# Recognition of a DUF4304 protein by a nanobody

The target was a DUF4304 domain-containing protein from Micromonospora. Its binding site consisted mostly of loops and strands, where aromatic side chains lay among small polar groups and charged residues.

Target sequence: MGDVRATYRAMLRDDIAPALRALGFSSRYSLPDPESWALLGFQSSRFNTSESLTFTVNLCAVSRLVWESRRREQGHLPEKPSPRTFYGHFVWSCRLGHVMPVDKDVWWNLDEDAEAKGVASEVVAAISAYGLPSLRERL

Starting nanobody (VHH) sequence: EVQLVESGGGLVQPGRSLTLSCAASGFDFSVAEMGWYRQAPGKQRELVAAINGSVTYYADSVKGRFTISRDNAKNSIYLQMNSLRPEDTALYYCAAPPGFGDLMYWGQGTQVTVSS

In silico complex, binder last:
């Protein structure tokens, strides 16, 4: 039983990233579009340990025009929005669980390596069924 | 402004129970990670329990004795502490990370003292 952080990173690299690329996401889980930023991001809990890791998925979208206008006003803003940052109402943002039928904050847990493929499958299925359509609706 | 207000601490005999409460305001509680930490005199602050959505975590030293819960309607989390031991004596803090890259927010703490 190793450090679950290593398990998590391997799951993201080996199980999730290829599946999301097949769904049309670029590196760092951006959905390419000429007029909008549409992204998802993984957020690991601030309360994780070496033996238990909990994580979730964040979604965000904003037009590139609106984003660039705000960057001129606020020089500290990055080139593209971070799905882990709350920018207020001018960026649409949502936890994946709130676009799922359950309509609640959903997190996944990893305690050991054997869980990673099953958890990845669940996460990818949720993104494919609910996350991706929600992002596309905001384009 | 973010505020975390703990209550429910006190002096109790070993083997007894207490329930701590933490009322939160100033952020979207429905997506918040929430946790309980404790700090005994001369020791480092340690994580006791955490709750993310409905997923919970417990430190080994309290597992089976402590239960964290949340009530999103009241913007509150709770820590039910059963079978208290003298080594549970500490100042207990509610904690919430506000988001990516941000500092952890802390309440002022509520004292729990377990003594004969």
């Amino acid at each position: 039983m190793g450090d679950v952080r290593a398990t998590y990173r391997a799951m993201l690299r080996d199980d999730i990233a290829p599946a999301l690329r097949a769904l049309g996401f670029s590196s760092r889980y951006s959905l390419p579009d000429p007029e909008s930023w549409a992204l998802l991001g993984f957020q690991s809990s601030r309360f994780n340990t070496s033996e238990s890791l909990t994580f979730t998925v964040n979604l965000c979208a904003v037009s590139r025009l609106v984003w660039e206008s705000r960057r001129r006003e606020q020089g500290h803003l990055p080139e593209k929005p971070s799905p882990r940052t709350f920018y207020g109402h001018f960026v649409w943002s949502c936890r994946l669980g709130h676009v799922m039928p359950v309509d609640k904050d959903v997190w996944w847990n990893l305690d050991e390596d054997a869980e990673a493929k099953g958890v990845a499958s669940e996460v990818v299925a949720a993104i494919s069924a609910y996350g991706l359509p929600s992002l596309r609706e905001r384009l | 402004e973010v505020q975390l207000v703990e209550s429910g601490g006190g002096l109790v005999q070993p083997g007894r129970s207490l329930t701590l409460s933490c009322a939160a305001s100033g952020f979207d509680f429905s997506v918040a990670e929430m946790g309980w930490y404790r700090q005994a005199p001369g020791k480092q602050r340690e994580l006791v329990a955490a709750i993310n959505g409905s997923v919970t975590y417990y430190a080994d030293s309290v597992k089976g004795r402590f239960t964290i819960s949340r009530d999103n309607a009241k913007n509150s989390i709770y820590l039910q502490m059963n079978s208290l031991r003298p080594e549970d004596t500490a100042l207990y803090y509610c904690a919430a990370p506000p988001g990516f890259g941000d500092l952890m927010y802390w309440g002022q703490g509520t004292q729990v003292t377990v003594s004969s």

Numbering is sequential along each chain and follows no antibody scheme. All structures and effects on binding were computed by prediction, and none was measured.

In the starting model, the target's loop residue Phe47 was surrounded by the binder's Glu33, Tyr37, Leu47, Ala50, Pro97 and Met104. The target's Trp107 lay against the binder's Glu33, Asn52 and Val55. Glu33 also formed hydrogen bonds to the target's Gln43 and Ser45 and to the backbone of its Arg46.

In each trial a script made one or more swaps in the parent, the best design up to that point. Swaps were carried forward only when the variant surpassed its parent.

## CDR1, CDR2 and the target's aromatic residues

Trial 1, Ala50Val/Tyr57Ser, came out far behind in the prediction. Both positions belong to CDR2. In the parent, Ala50 rested against the target's Phe47 and Tyr57 against its Thr49, whereas the variant could not be placed reliably on the target. A branched valine may have crowded the phenyl ring, or serine may have given up a useful contact surface, but the two effects could not be separated.

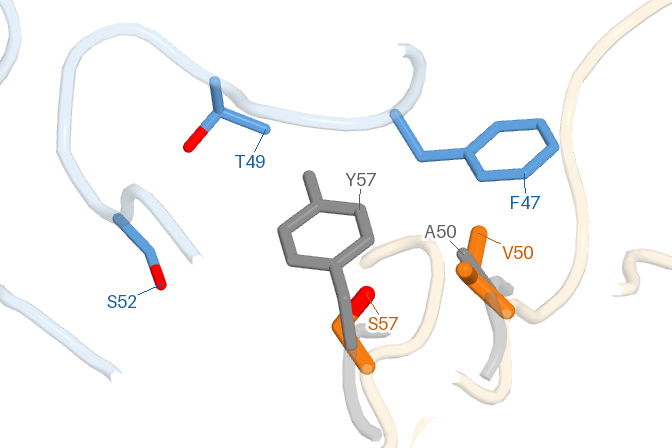
Ala50Val/Tyr57Ser near the target's Phe47, Thr49 and Ser52, with old side chains in gray, new ones in orange and target residues in blue. Throughout, dashed lines are the polar contacts of just the one model drawn; the discussion ignores those that don't recur across predictions.

In trial 2, Gly35Lys had a strongly negative predicted effect. This CDR1 glycine only grazed the target's Phe47, and with lysine no dependable binding arrangement emerged. A long, charged side chain was probably hard to accommodate beside the largely nonpolar surroundings of that ring.

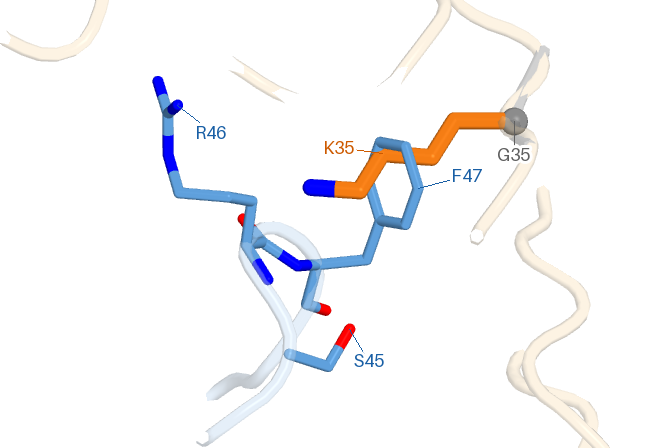
Gly35Lys laid onto the parent's pose, beside the target's Ser45, Arg46 and Phe47.

Gly53Val, in trial 3, was expected to hurt greatly. The glycine, in CDR2, made only faint contact with the target's Asp105 and Trp107, and the variant's position on the target was uncertain. Glycine takes little room and permits backbone angles that valine resists, and either property may have mattered here.

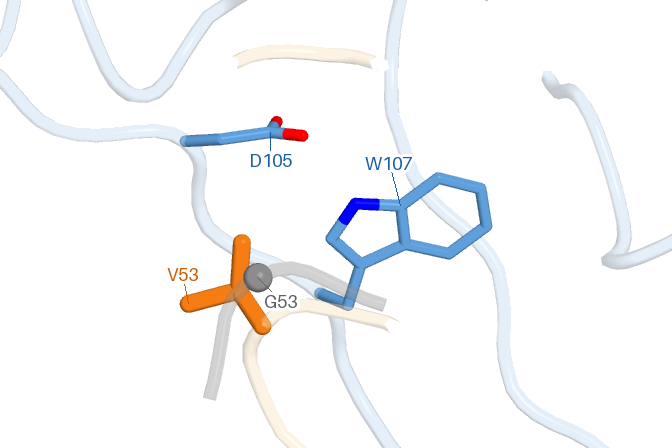
Gly53Val with the target's Asp105 and Trp107.

Trial 4 combined Val31Thr/Tyr57Asn and fell far behind in the prediction. In the parent, Val31 of CDR1 lay against the target's Arg95 and bonded to it through the backbone, while Tyr57 met the target's Thr49. The variant gave no trustworthy complex. Threonine puts a hydroxyl in place of a methyl group, and asparagine lacks the broad ring, so both may have weakened nonpolar contact. As in trial 1, the loss of Tyr57 was confounded with another change.

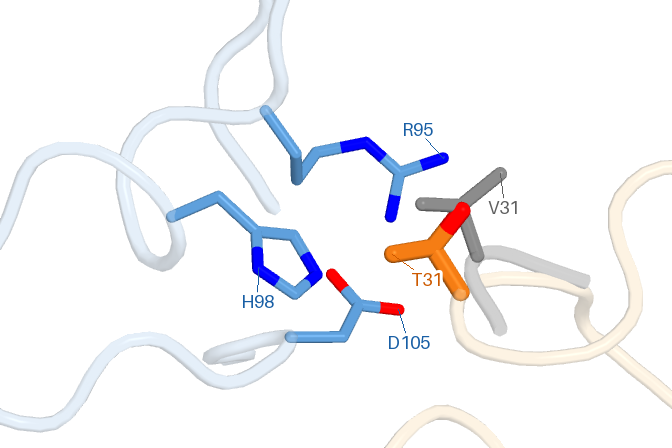
Val31Thr laid onto the parent's pose, near the target's Arg95, His98 and Asp105.

For trial 5, Ala50Met/Asp102Trp, the predicted effect was large and negative. Ala50 had touched the target's Phe47, and Asp102 of CDR3 had made a backbone hydrogen bond to its Arg46. The new contacts could not be modelled with confidence. Added bulk at position 50 would fit both this result and trial 1, although exchanging an acid for a large indole near an arginine could equally have been responsible.

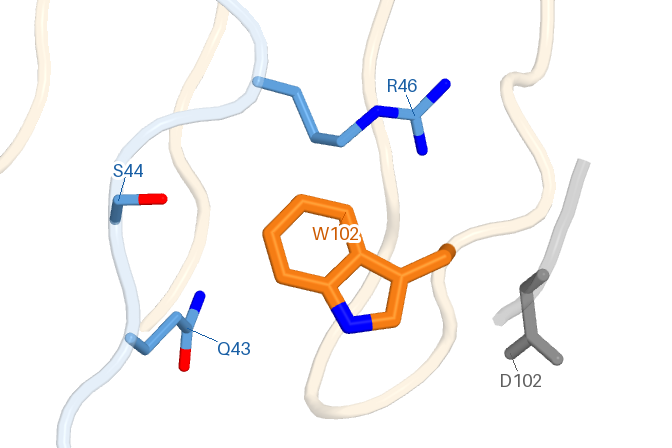
Asp102Trp laid onto the parent's pose, with the target's Gln43, Ser44 and Arg46.

## The edge around the target's His98 and Lys104

Trial 6, Ser30Arg, came out ahead in the prediction and became the parent. Serine and arginine alike only brushed the target's His98 and Asp105 from this CDR1 position, so the contacts did not explain the gain. A longer-range attraction to Asp105 was possible, but no salt bridge appeared.

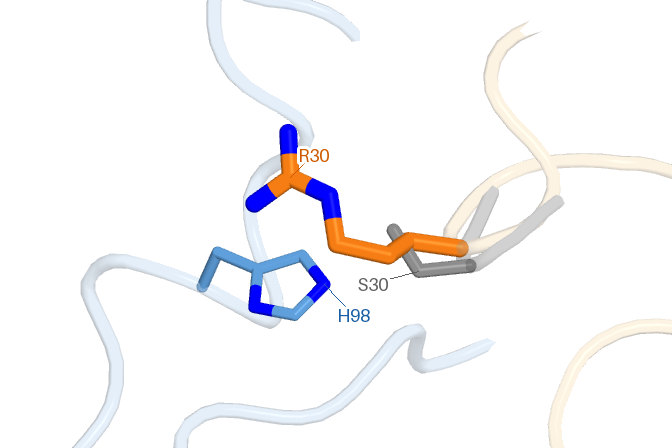
Ser30Arg beside the target's His98.

In trial 7, Val31Ile/Ser54Glu had a positive predicted effect, and both swaps were kept. Isoleucine, one carbon larger than valine, stayed against the target's Arg95 and also reached its Asp105, though the backbone bond to Arg95 was not seen in this model. In CDR2, Ser54 had scarcely met Asp105, whereas glutamate formed a salt bridge with the target's Lys104. Fuller packing and charge pairing were both plausible contributions, and neither was tested alone.

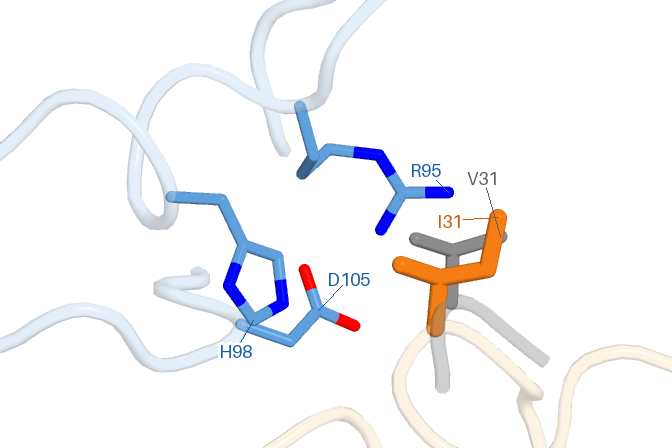
Val31Ile among the target's Arg95, His98 and Asp105.

## Beside the target's Arg46 and Phe47

Met34Leu, in trial 8, finished level with the parent in the prediction and was not retained. Both side chains at this CDR1 position had only marginal contact with the target's Phe47. Exchanging one hydrophobic residue for another of similar size apparently changed little that the target encountered.

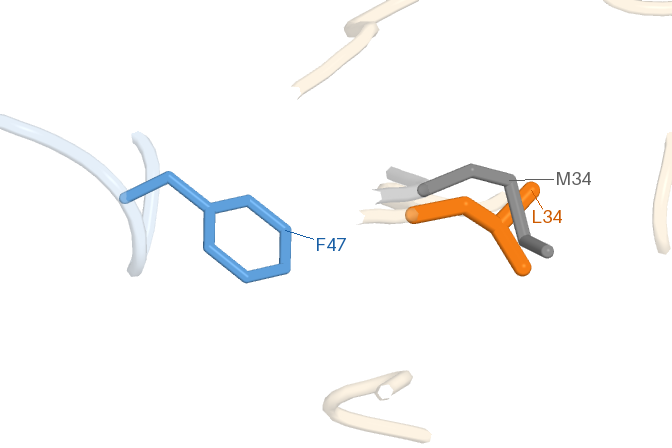
Met34Leu with the target's Phe47.

Trial 9, Pro97Ala, was expected to help, and the variant became the parent. This CDR3 proline had lain against the target's Arg46 and Phe47, and alanine kept only the Arg46 contact. Elsewhere in the loop, however, the binder's Ala95 now met Phe47, and the backbone of its Gly99 formed hydrogen bonds to the target's Gln43 and Arg95. Removing the proline ring probably let CDR3 settle differently, so that the benefit arose through its neighbours.

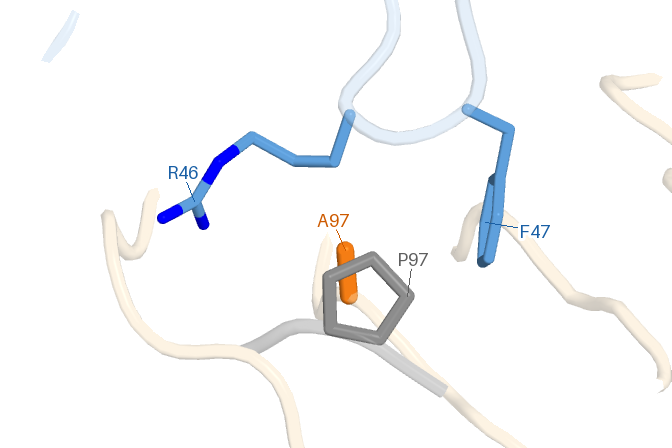
Pro97Ala beside the target's Arg46 and Phe47.

## The CDR2 turn and the target's Trp107

Trial 10, Gly35Leu/Glu54Arg, came out behind in the prediction. Arginine gave up the salt bridge to the target's Lys104, instead lying against its Trp107 and bonding to that residue's backbone. Leu35, like glycine, hardly touched the target's Phe47, but the ring lost the binder's framework residues Tyr37 and Leu47 and met its Asn52 and Val55. Asn52 gained a hydrogen bond to the target's Thr54, while the binder's Glu33 lost its bond to Gln43. The new contacts apparently did not repay the losses, and either swap could have been the cause.

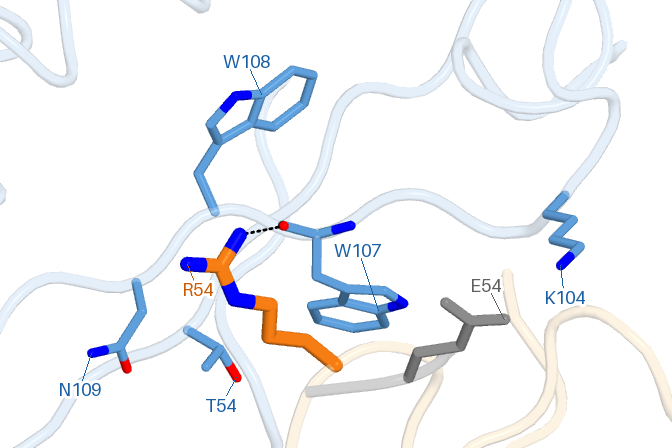
Glu54Arg with the target's Thr54, Lys104, Trp107 and neighbouring residues.

The predicted effect of Gly53Arg, in trial 11, was strongly negative. Where glycine had skimmed the target's Asp105 and Trp107, arginine pressed against its Lys104, bringing two positive charges together. The binder lost the Glu54 salt bridge, along with the hydrogen bonds from Glu33 to the target's Gln43 and from Asn52 to the target's Ser45.

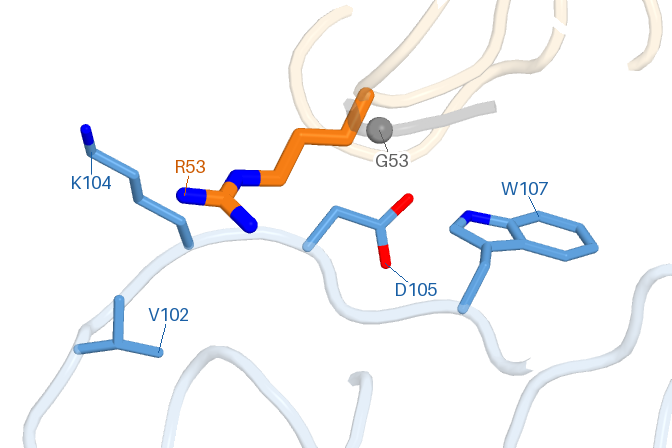
Gly53Arg near the target's Val102, Lys104, Asp105 and Trp107.

Trial 12, Gly53Tyr, also ended far behind in the prediction. Tyrosine lay against the target's Lys104, and the same salt bridge and hydrogen bonds disappeared, although the binder's Phe100 gained contact with the target's Cys94. Because tyrosine is neutral, charge repulsion could not be the shared explanation. Valine, arginine and tyrosine together suggested that this turn needed the small size or backbone freedom of glycine.

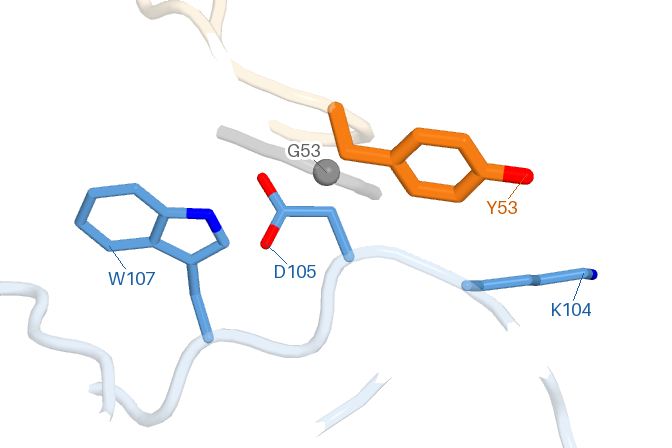
Gly53Tyr near the target's Lys104, Asp105 and Trp107.

In trial 13, Asn52Ser was predicted to be about neutral, and the parent stood. Serine still touched the target's Trp107 but lacked asparagine's contact with its Thr54 and hydrogen bond to its Ser45. The bond from the binder's Glu33 to Gln43 also vanished. Both bonds therefore seemed dispensable, and their loss alone was unlikely to explain the results at position 53.

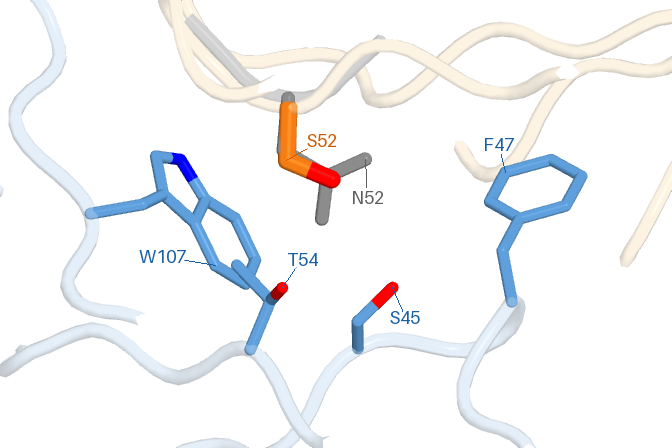
Asn52Ser with the target's Ser45, Phe47, Thr54 and Trp107.

Glu33Thr/Gly53Tyr, in trial 14, was expected to hurt severely. The binder's Glu33 had spanned the target's Phe47 and Trp107 while bonding to its Gln43, Ser45 and Arg46, and Gly53 had sat lightly by Trp107. No reliable complex was obtained for the variant. Threonine was probably too short to reproduce the glutamate's contacts, but Gly53Tyr had been very costly alone, so the separate effect of Glu33Thr remained unknown.

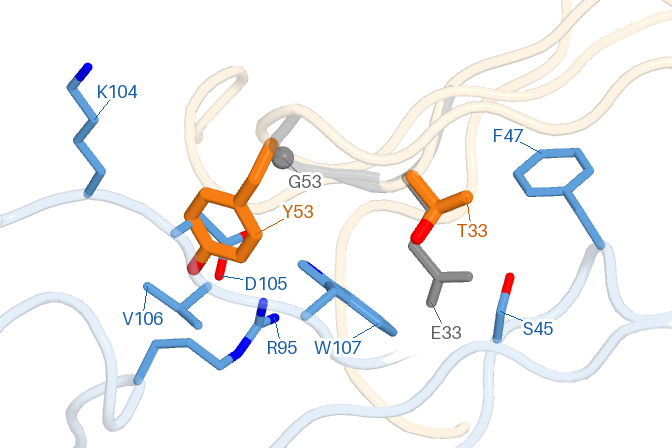
Glu33Thr/Gly53Tyr laid onto the parent's pose, with target residues including Ser45, Phe47, Lys104 and Trp107.

Trial 15, Asn52Met/Glu54Ser, left the prediction essentially unchanged and was not carried forward. Methionine lost the hydrogen bond to the target's Ser45 but touched its Phe47 as well as Thr54 and Trp107. Serine surrendered the salt bridge to the target's Lys104 and only brushed Asp105. Extra nonpolar contact may have offset the lost charge pair, or neither change may have mattered much.

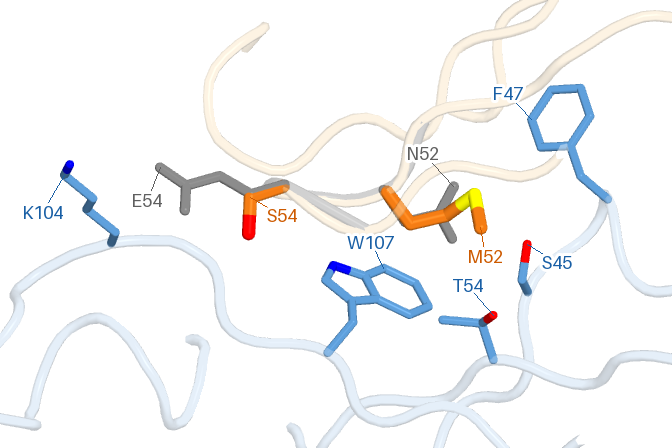
Asn52Met/Glu54Ser with the target's Ser45, Phe47, Thr54, Lys104 and Trp107.

In trial 16, Asn52Pro/Gly101Ser had no clear predicted effect, so the parent was retained. Proline kept contact with the target's Thr54 and Trp107 without bonding to its Ser45. In CDR3, Gly101 had lacked a steady partner, whereas the Ser101 backbone bonded to the target's Arg46 and to the backbone of its Arg84. Arg46 also gained a salt bridge with the binder's Glu33 and bonds to the backbones of Ala97 and Pro98. In exchange, the target's Gln43 lost its bonds to Glu33 and Gly99, and its Arg95 lost the bond to Gly99. One polar network seemed to have replaced another of similar worth.

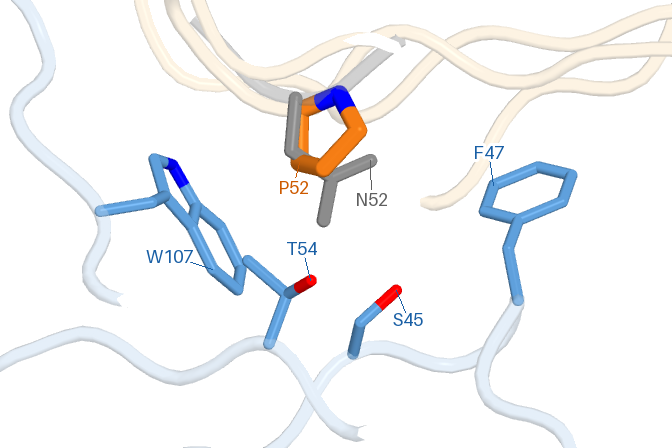
Asn52Pro with the target's Ser45, Phe47, Thr54 and Trp107.

Trial 17, Ile31Tyr/Gly53Tyr, came out far behind in the prediction. In the parent, Ile31 lay against the target's Arg95 and Asp105 and made a backbone bond to Arg95, while Gly53 grazed Asp105 and Trp107. The variant's placement was too uncertain to interpret. Gly53Tyr could have accounted for the outcome, leaving the tolerance for tyrosine at position 31 unresolved.

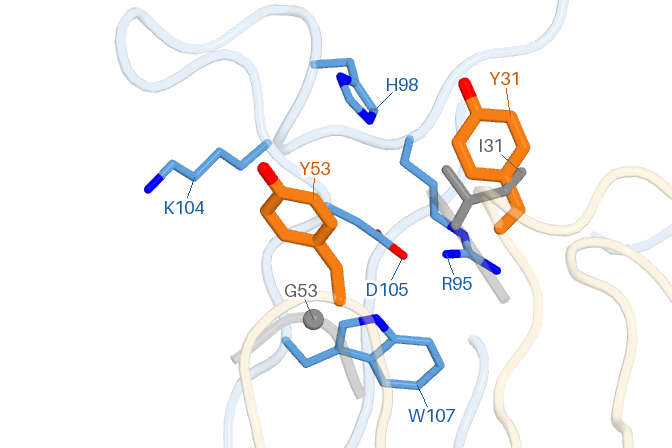
Ile31Tyr/Gly53Tyr laid onto the parent's pose, near the target's Arg95, His98, Lys104, Asp105 and Trp107.

## The interface as a whole

The best design in the series was that of trial 9, carrying Ser30Arg/Val31Ile/Ser54Glu/Pro97Ala. It came out far ahead of the starting nanobody in the prediction, and its interface was modelled with confidence.

Final sequence: EVQLVESGGGLVQPGRSLTLSCAASGFDFRIAEMGWYRQAPGKQRELVAAINGEVTYYADSVKGRFTISRDNAKNSIYLQMNSLRPEDTALYYCAAAPGFGDLMYWGQGTQVTVSS

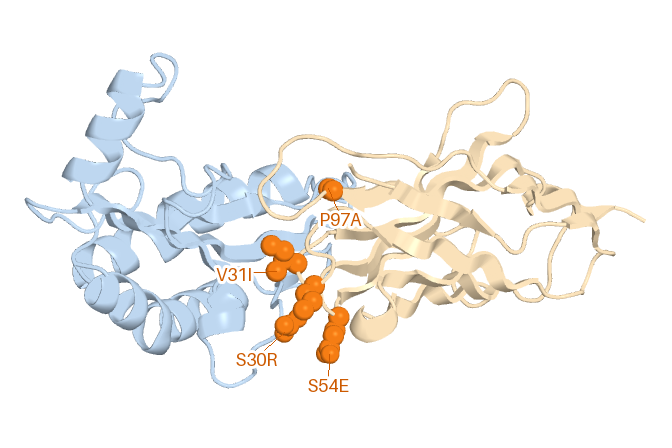
The whole final complex, with the target in pale blue, the binder in pale orange and side chains that differ from the start as orange spheres.

The predictions favored a binder that enclosed the target's Phe47 with largely nonpolar side chains, here Tyr37, Leu47, Ala50, Ala95 and Met104. Beside them, the binder's Glu33 supplied hydrogen bonds, Val55 covered the target's Thr54 and Trp107, and Tyr57 and Phe100 rested on neighbouring loops, although none of these was tested alone. In CDR3, alanine was preferred to proline at position 97, with the loop's backbone bonding to the target's Gln43, Arg46 and Arg95. Arginine was favored at binder position 30, as was the combination of isoleucine at 31 with glutamate at 54, facing the target's Lys104. Binder position 52 was permissive, accepting serine and, in paired swaps, methionine or proline.

The clearest things to avoid in the binder were replacing Gly53 and putting lysine at position 35, even though both glycines hardly touched the target. On the weaker evidence of paired swaps, the predictions also favored keeping position 50 small, position 57 aromatic and position 54 free of positive charge.